The target is a GIY-YIG domain-containing protein from Hyphomicrobium.

Target sequence: MGLQGFAPQKNVERIPAVYWPGVSGALHLHWAFSCRELPPFAAGHFNYVFVRSMPDGERTPLFIGETANFIERMQDHEQWRNAICLGMNEVHVNLSADSYWGRRLIESDLLQTHRPPLNRG

Starting minibinder sequence: EELTDEQFEKLFKIFEKHRKKLKKALKKAKDPEEEKKLREEFRKKVLELAKDHPKVKEFLEEFLAQ

In silico complex, binder last:
């Protein structure tokens, strides 16, 4: 209760940085967002991971993808409900590539390492 | 200079072949030094494959330097 007269600790709530390793050895920097409070992004060109994040810090990748329009993609993603059913609570986004081929290269590097349950192949 | 989807898909298939070979080799690696050597060989190979595509090569150099 004592929230009256106290500032929330919003200043210590930072967007977490999470590195996902690829088979090449590269560490791919992602930013973790709540799947319920995705920020609006002007650019929209992302690599992304649907993640089940546990309180103990364990993070399980459930789906790995790429998109040229993140906002549009998330509005109608065919695996969203399946990810929710598997416990998804975060979406991790990677802004490193602004081209289709760059995003495909990152996506493939990650898929060869992690093999998420909602990706096929 | 942008690649067409067709040009990229051809190059991507070749990259995937080498990436699959790297994955198999890494499963057999005995120690971290062998893993490092295998990844260095992979890096050299993919950069050579991208030599005629400067933007792809530049991207790979940044990505693989991590």
């Amino acid at each position: 209760m004592g929230l009256q007269g106290f500032a929330p600790q919003k200043n210590v709530e930072r967007i977490p940085a999470v590195y996902w390793p690829g088979v090449s050895g590269a560490l791919h920097l992602h930013w973790a967002f709540s799947c319920r409070e995705l920020p609006p992004f002007a650019a929209g060109h992302f690599n992304y991971v649907f993640v089940r994040s546990m309180p103990d810090g364990e993070r399980t990748p459930l789906f790995i993808g790429e998109t040229a329009n993140f906002i549009e993609r998330m509005q109608d993603h065919e695996q969203w409900r399946n990810a929710i059913c598997l416990g998804m609570n975060e979406v991790h986004v990677n802004l490193s590539a602004d081209s289709y081929w760059g995003r495909r290269l990152i996506e493939s590097d990650l898929l060869q390492t992690h093999r998420p349950p909602l990706n096929r192949g | 200079e942008e690649l067409t989807d067709e040009q990229f898909e051809k190059l991507f298939k070749i990259f995937e072949k080498h990436r699959k070979k790297l994955k198999k080799a890494l499963k057999k690696a005995k120690d971290p030094e062998e893993e490092k050597k295998l990844r260095e060989e992979f890096r050299k190979k993919v950069l050579e494959l991208a030599k005629d595509h400067p933007k792809v090569k530049e991207f790979l150099e940044e990505f693989l330097a991590q």

All structures and outcomes here come from computer prediction, and none is measured in an experiment.

## Candidate 1

The binder's Phe42, in helix 2, rests on target Ser24, and its Phe63, in helix 3, lies against target strand residues Ala26 and His28. Do Phe42→Leu and Phe63→His together cost any predicted binding?

Yes, a great deal: the model finds no reliable bound arrangement. Leucine offers less surface and histidine is more polar, so either could weaken the packing. The starting sequence remains the working design.

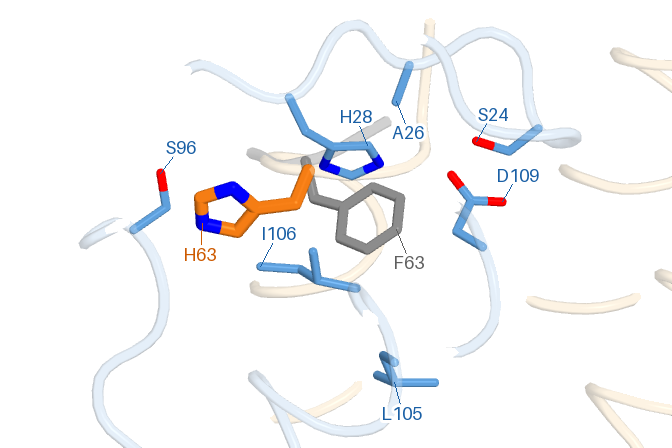
Phe63→His near target Ala26 and His28, with the old side chain gray, the new one orange and target residues blue. Each close-up shows one of several predicted models, with close polar atoms joined by dashes; the discussion ignores those that don't recur across predictions.

## Candidate 2

Binder Arg39, in helix 2, hydrogen-bonds to the backbone of target loop residues Val23 and Ser24 and packs against Ser24 and Gly25. Is Arg39→Tyr neutral for predicted binding?

No, it is highly detrimental, leaving no convincing complex. A rigid ring probably cannot reach the loop's backbone as arginine's flexible, hydrogen-donating side chain does. Arg39 stays.

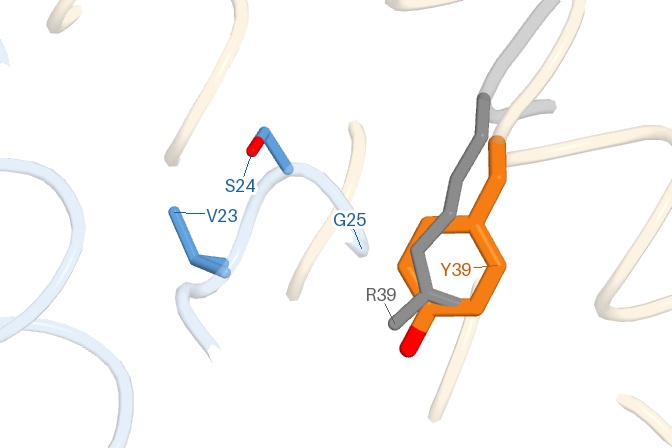
Arg39→Tyr beside target Val23, Ser24 and Gly25.

## Candidate 3

Binder Phe8, in helix 1, sits against Tyr100, Trp101 and Arg104 on the target's helix. Would Phe8→Ile count as affinity maturation in the model?

No, predicted affinity erodes, and the mutation is dropped. Of those three residues, isoleucine touches only Trp101, probably because it is too short to span the patch. New hydrogen bonds from binder Arg19 and Lys23 to target Gln112 do not compensate.

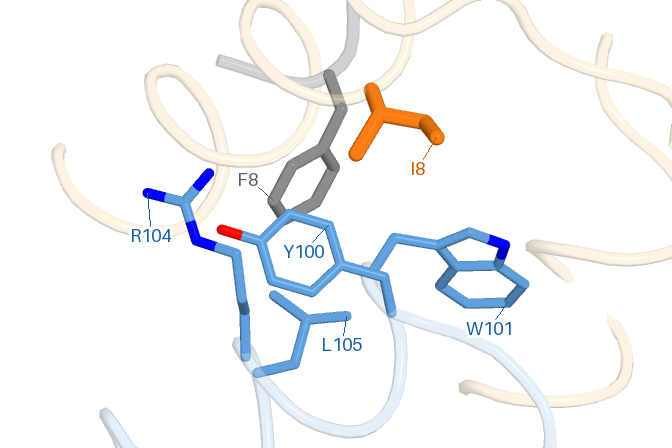
Phe8→Ile beside target Tyr100, Trp101 and Arg104.

## Candidate 4

Binder Glu16, in helix 1, hydrogen-bonds to target Ser108. Binder Phe59, in helix 3, nestles among target Ala97, Trp101, Gly102, Leu105 and Ile106. What do Glu16→Asp and Phe59→Asn mean for target engagement?

Engagement is predicted to be far weaker, with no dependable placement of the binder. Aspartate may fall short of the serine, and asparagine is small and polar for such a greasy site, though the two effects cannot be separated. Neither mutation is kept.

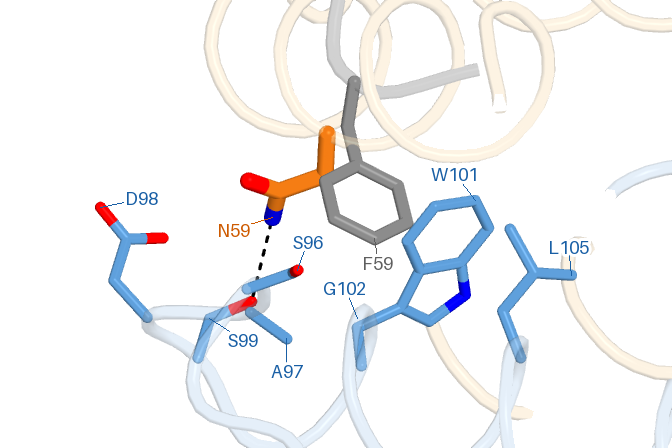
Phe59→Asn among target Ala97, Trp101, Gly102 and Leu105.

## Candidate 5

Binder Phe42 covers target Ser24, while binder Phe59 fills the site beside target Trp101 and Leu105. Is a variant with Phe42→Thr and Phe59→Trp worth synthesizing for tighter binding?

No, it is expected to bind much worse, and no trustworthy complex emerges. Tryptophan may crowd a site that fits phenylalanine, or threonine may leave too little surface against the loop. Both phenylalanines remain.

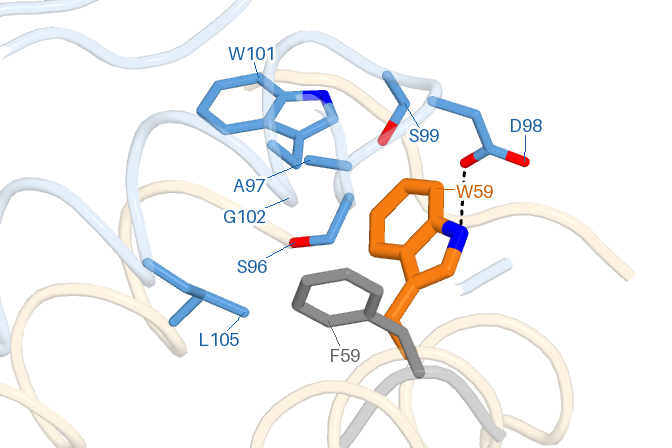
Phe59→Trp among target Ala97, Trp101, Gly102 and Leu105.

## Candidate 6

Binder Glu16 hydrogen-bonds to target Ser108, and binder Arg39 to the backbone of target Val23 and Ser24. How should Glu16→Asn with Arg39→Phe rank against the working design?

It falls far below in predicted binding, without a credible docked structure, and is discarded. Phenylalanine's side chain cannot donate a hydrogen bond, and the failure of tyrosine alone here suggests that a ring could be enough to explain the loss. The effect of Asn16 is unresolved.

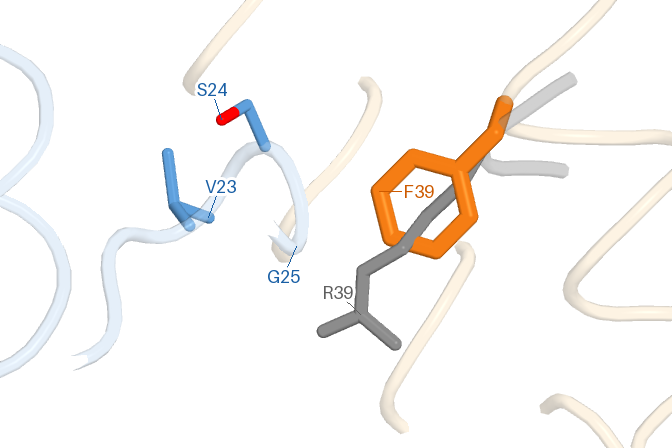
Arg39→Phe beside target Val23, Ser24 and Gly25.

## Candidate 7

In binder helix 1, Leu22 grazes target Val23 and Ser24. Binder Lys23 packs on target Val23 and hydrogen-bonds to the backbone of target Gln112, but lies near the similarly charged target Arg115. Is there a predicted binding cost to Leu22→Phe with Lys23→Leu?

Yes, a large one, as the model cannot place the binder with confidence. The ring may crowd the loop, or the lost hydrogen bond may matter. Removing the like charge does not rescue this pair, and the working design is unchanged.

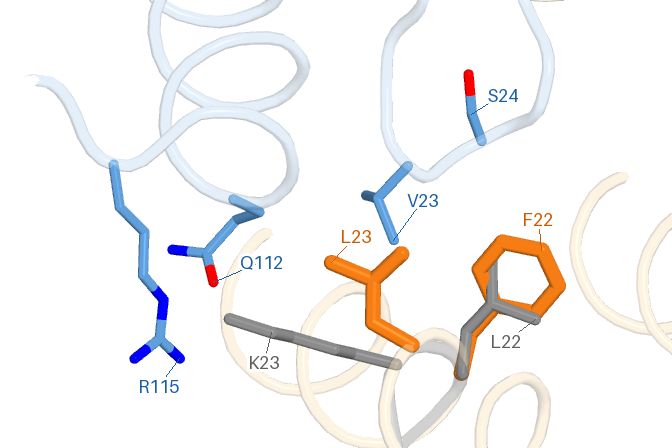
Leu22→Phe and Lys23→Leu, overlaid on the earlier design's pose, near target Val23, Ser24, Gln112 and Arg115.

## Candidate 8

Binder Lys23 contacts target Val23 and Gln112 close to target Arg115, while binder Leu64, in helix 3, only brushes target Ser24. Is Lys23→Gly with Leu64→Phe a neutral change in the model?

No, it benefits predicted binding, and this becomes the working design. Gly23 has little contact with target Val23, whereas Phe64 packs against target Ser24. Relief of charge repulsion and fuller coverage of the loop are both plausible reasons, but neither mutation is tested alone.

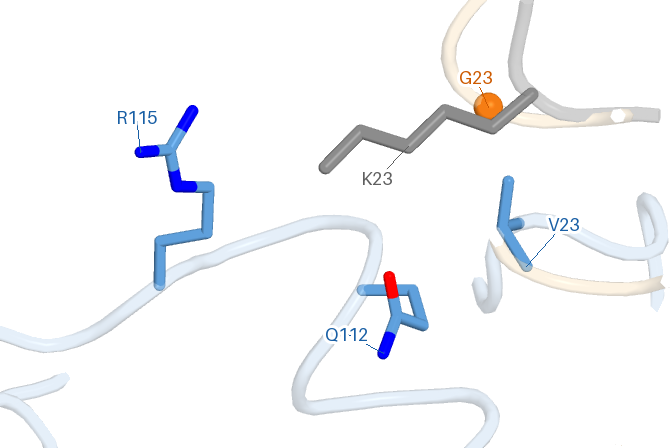
Lys23→Gly near target Val23, Gln112 and Arg115.

## Candidate 9

In the working design, Phe8 packs against target Trp101, Arg104 and Leu105. Its helix 1 neighbor Glu9 hydrogen-bonds to target Tyr100 and forms a salt bridge with target Arg104. Would Phe8→Tyr with Glu9→Leu mature the predicted affinity?

No, computed affinity declines, so both are set aside. Tyr8 lies against target Tyr100 and Trp101, and Leu9 makes no lasting contact. Target Arg104 thus loses both a ring and a countercharge, which may explain the decline.

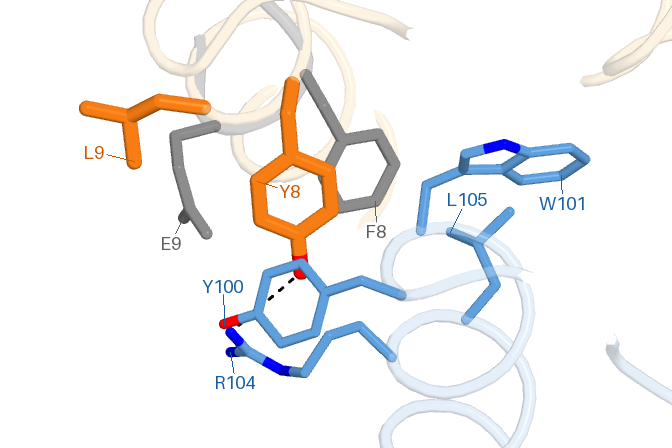
Phe8→Tyr and Glu9→Leu beside target Tyr100, Trp101, Arg104 and Leu105.

## Candidate 10

Binder Glu9 makes polar contacts with target Tyr100 and Arg104, and binder Leu26, also in helix 1, skims target Val23. What follows for engagement from Glu9→Ile and Leu26→Phe?

Predicted engagement is much weaker, with no well-defined complex. Isoleucine cannot form the salt bridge, and the larger ring may disturb packing near the loop. Either could be responsible, and neither is carried forward.

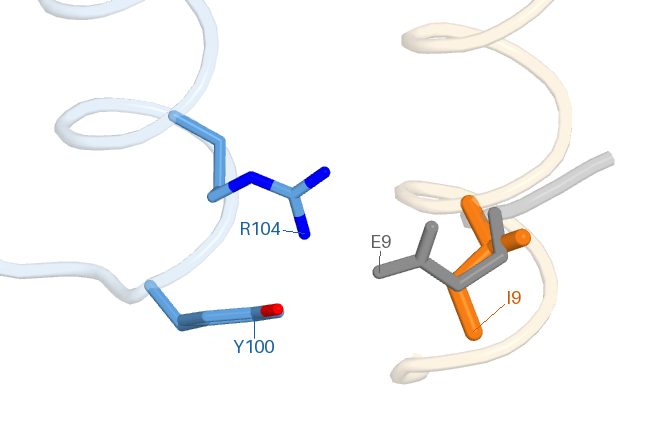
Glu9→Ile, overlaid on the earlier design's pose, near target Tyr100 and Arg104.

## Candidate 11

Binder Arg19, in helix 1, packs against target Val23, Ser108 and Gln112 and hydrogen-bonds to Ser108. Is Arg19→Lys worth making if tighter binding is the goal?

Yes, it is predicted to bind better and joins the working design. Lysine retains those contacts and adds hydrogen bonds to the target's Ser108 backbone and Gln112. Its compact charged tip may fit more easily between these polar groups.

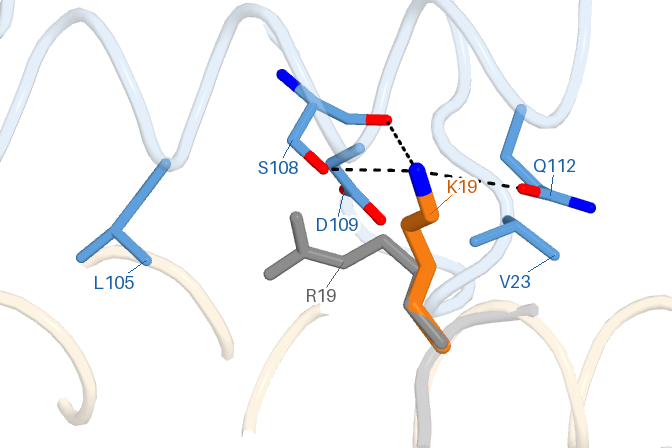
Arg19→Lys among target Val23, Ser108 and Gln112.

## Candidate 12

Binder Arg39 now hydrogen-bonds to the backbone of target Val23 and lies along target Ser24 and Gly25. Where does Arg39→Gln rank against the working design?

It ranks below in predicted binding, so arginine stays. Glutamine makes the same contacts, and these alone do not explain the loss. Elsewhere, binder Leu3 leaves target Trp101 and binder Phe8 leaves target Tyr100 and Arg104, while binder Glu9 and Phe12 meet Trp101. The shorter, uncharged side chain may seat the binder differently.

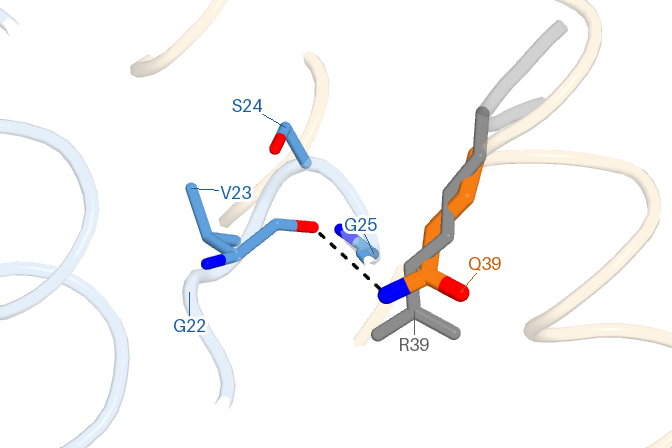
Arg39→Gln beside target Val23, Ser24 and Gly25.

## Candidate 13

Binder Asp5, in helix 1, has no consistent contact with the target. Does Asp5→Glu cost anything in predicted binding?

No, computed binding holds about level. Glutamate keeps the charge and likewise makes no steady contact, which probably explains the indifference. The working design retains Asp5.

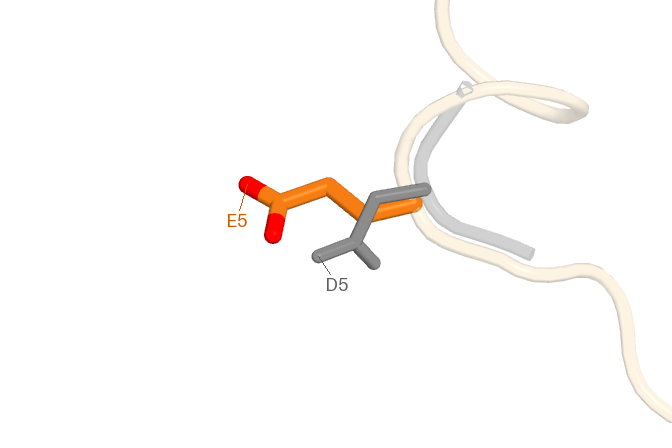
Asp5→Glu, with no target residue close enough to draw.

## Candidate 14

Binder Phe12, in helix 1, lies across target Arg104, Leu105 and Ser108. Is Phe12→Leu neutral as far as predicted binding goes?

No, the model finds it severely detrimental, and it is rejected. Leucine only grazes target Arg104 and Leu105. Hydrophobicity alone seems insufficient here, where the ring's length and breadth help it reach the target helix.

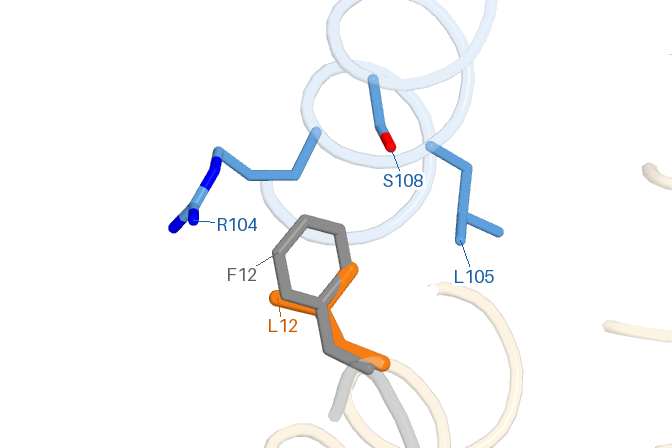
Phe12→Leu beside target Arg104, Leu105 and Ser108.

## Candidate 15

Binder Leu22 now packs against target Val23. Would Leu22→Gln be an affinity-maturing change in the model?

No, predicted affinity drops sharply, and leucine stays. Glutamine still touches the valine, but a polar amide is probably a poor partner for it. Binder Leu3, Phe8 and Phe12 also lose contact with target Trp101, Tyr100 and Leu105, respectively. Added packing by binder Phe15 and Leu26 does not make up for the change.

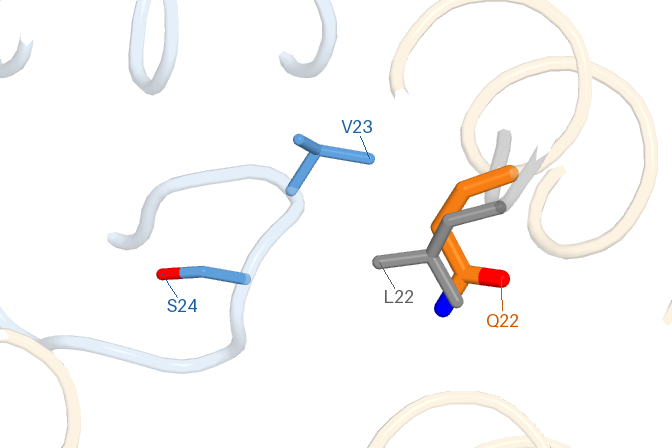
Leu22→Gln beside target Val23 and Ser24.

## Candidate 16

Binder Lys19 touches target Val23 and hydrogen-bonds to target Ser108 and Gln112, while binder Phe59 packs among target Ala97, Trp101, Gly102, Leu105 and Ile106. What is the consequence of Lys19→Arg with Phe59→Ile for engagement?

It is predicted to be far weaker, so neither is adopted. Arginine keeps the hydrogen bonds but loses packing on target Gln112, and isoleucine makes only glancing contacts. Candidate 11 already favors lysine over arginine, and an underfilled site at binder position 59 probably adds to the loss.

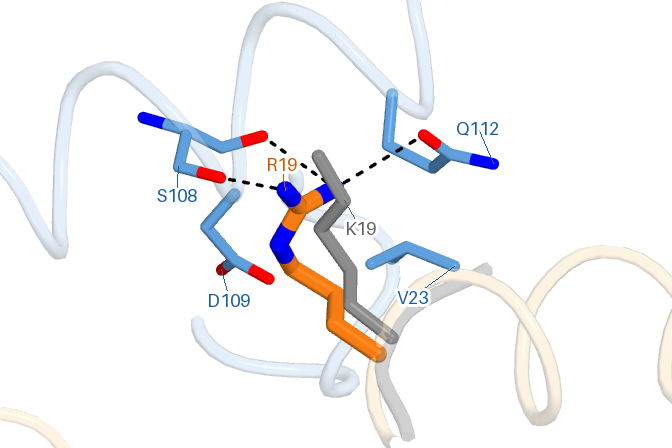
Lys19→Arg among target Val23, Ser108 and Gln112.

## Candidate 17

Binder Arg39 hydrogen-bonds to the backbone of target Val23 and packs on target Ser24 and Gly25. Is Arg39→Met worth synthesizing for tighter binding?

No, it is expected to bind much worse, and Arg39 remains. Methionine preserves the packing but loses the hydrogen bond, and binder Lys19 loses its bond to target Gln112. Glutamine keeps the backbone bond and suffers less, suggesting that this position needs a flexible donor.

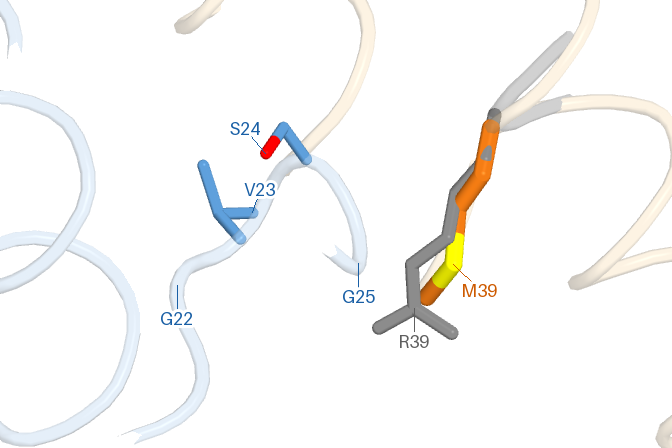
Arg39→Met beside target Val23, Ser24 and Gly25.

## The resulting design

The best design is candidate 11, which carries Arg19→Lys, Lys23→Gly and Leu64→Phe. Its predicted binding is far better than that of the starting sequence, and its interface is modelled with confidence.

Final sequence: EELTDEQFEKLFKIFEKHKKKLGKALKKAKDPEEEKKLREEFRKKVLELAKDHPKVKEFLEEFFAQ

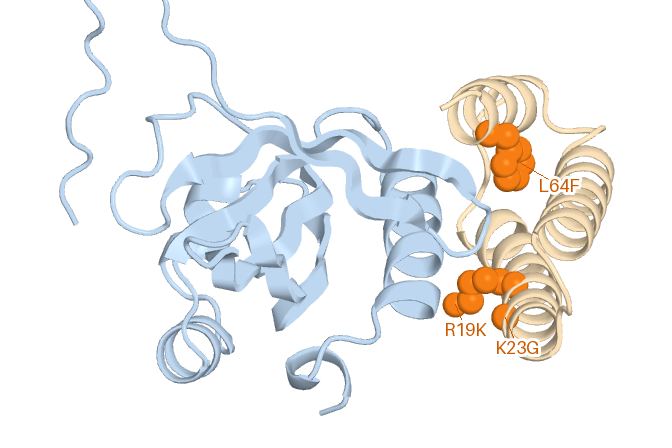
The whole final complex, with the target pale blue, the binder pale orange and side chains that differ from the start as orange spheres.

## What this target wants

Along the target helix from Tyr100 to Ser108, the predictions favor broad aromatic side chains. Binder Phe8 and Phe12 each do better than a smaller aliphatic substitute. Binder Phe59 fills the site by target Trp101 and Leu105, and every replacement fares poorly, although always alongside another mutation. Binder Leu3, Phe15, Val56 and Phe63 extend this packing, with Phe63 also reaching target Ala26 and His28.

At target Ser108 and Gln112, the predictions favor lysine over arginine at binder position 19, with binder Glu16 also bonding to Ser108. Candidates that replace binder Glu16 or Glu9 all do worse, but none isolates either change, and Glu9 is not among the final design's contacts.

At the target's Val23 and Ser24 loop, they favor a long, charged donor, binder Arg39, next to a nonpolar Leu22. Binder Phe42 and Phe64 cover target Ser24, and the support for Phe64 and Gly23 comes only as a pair.

The predictions argue against shrinking the central phenylalanines, putting an amide at binder position 22, or trading binder Arg39 for a ring, a nonpolar chain or a shorter neutral donor.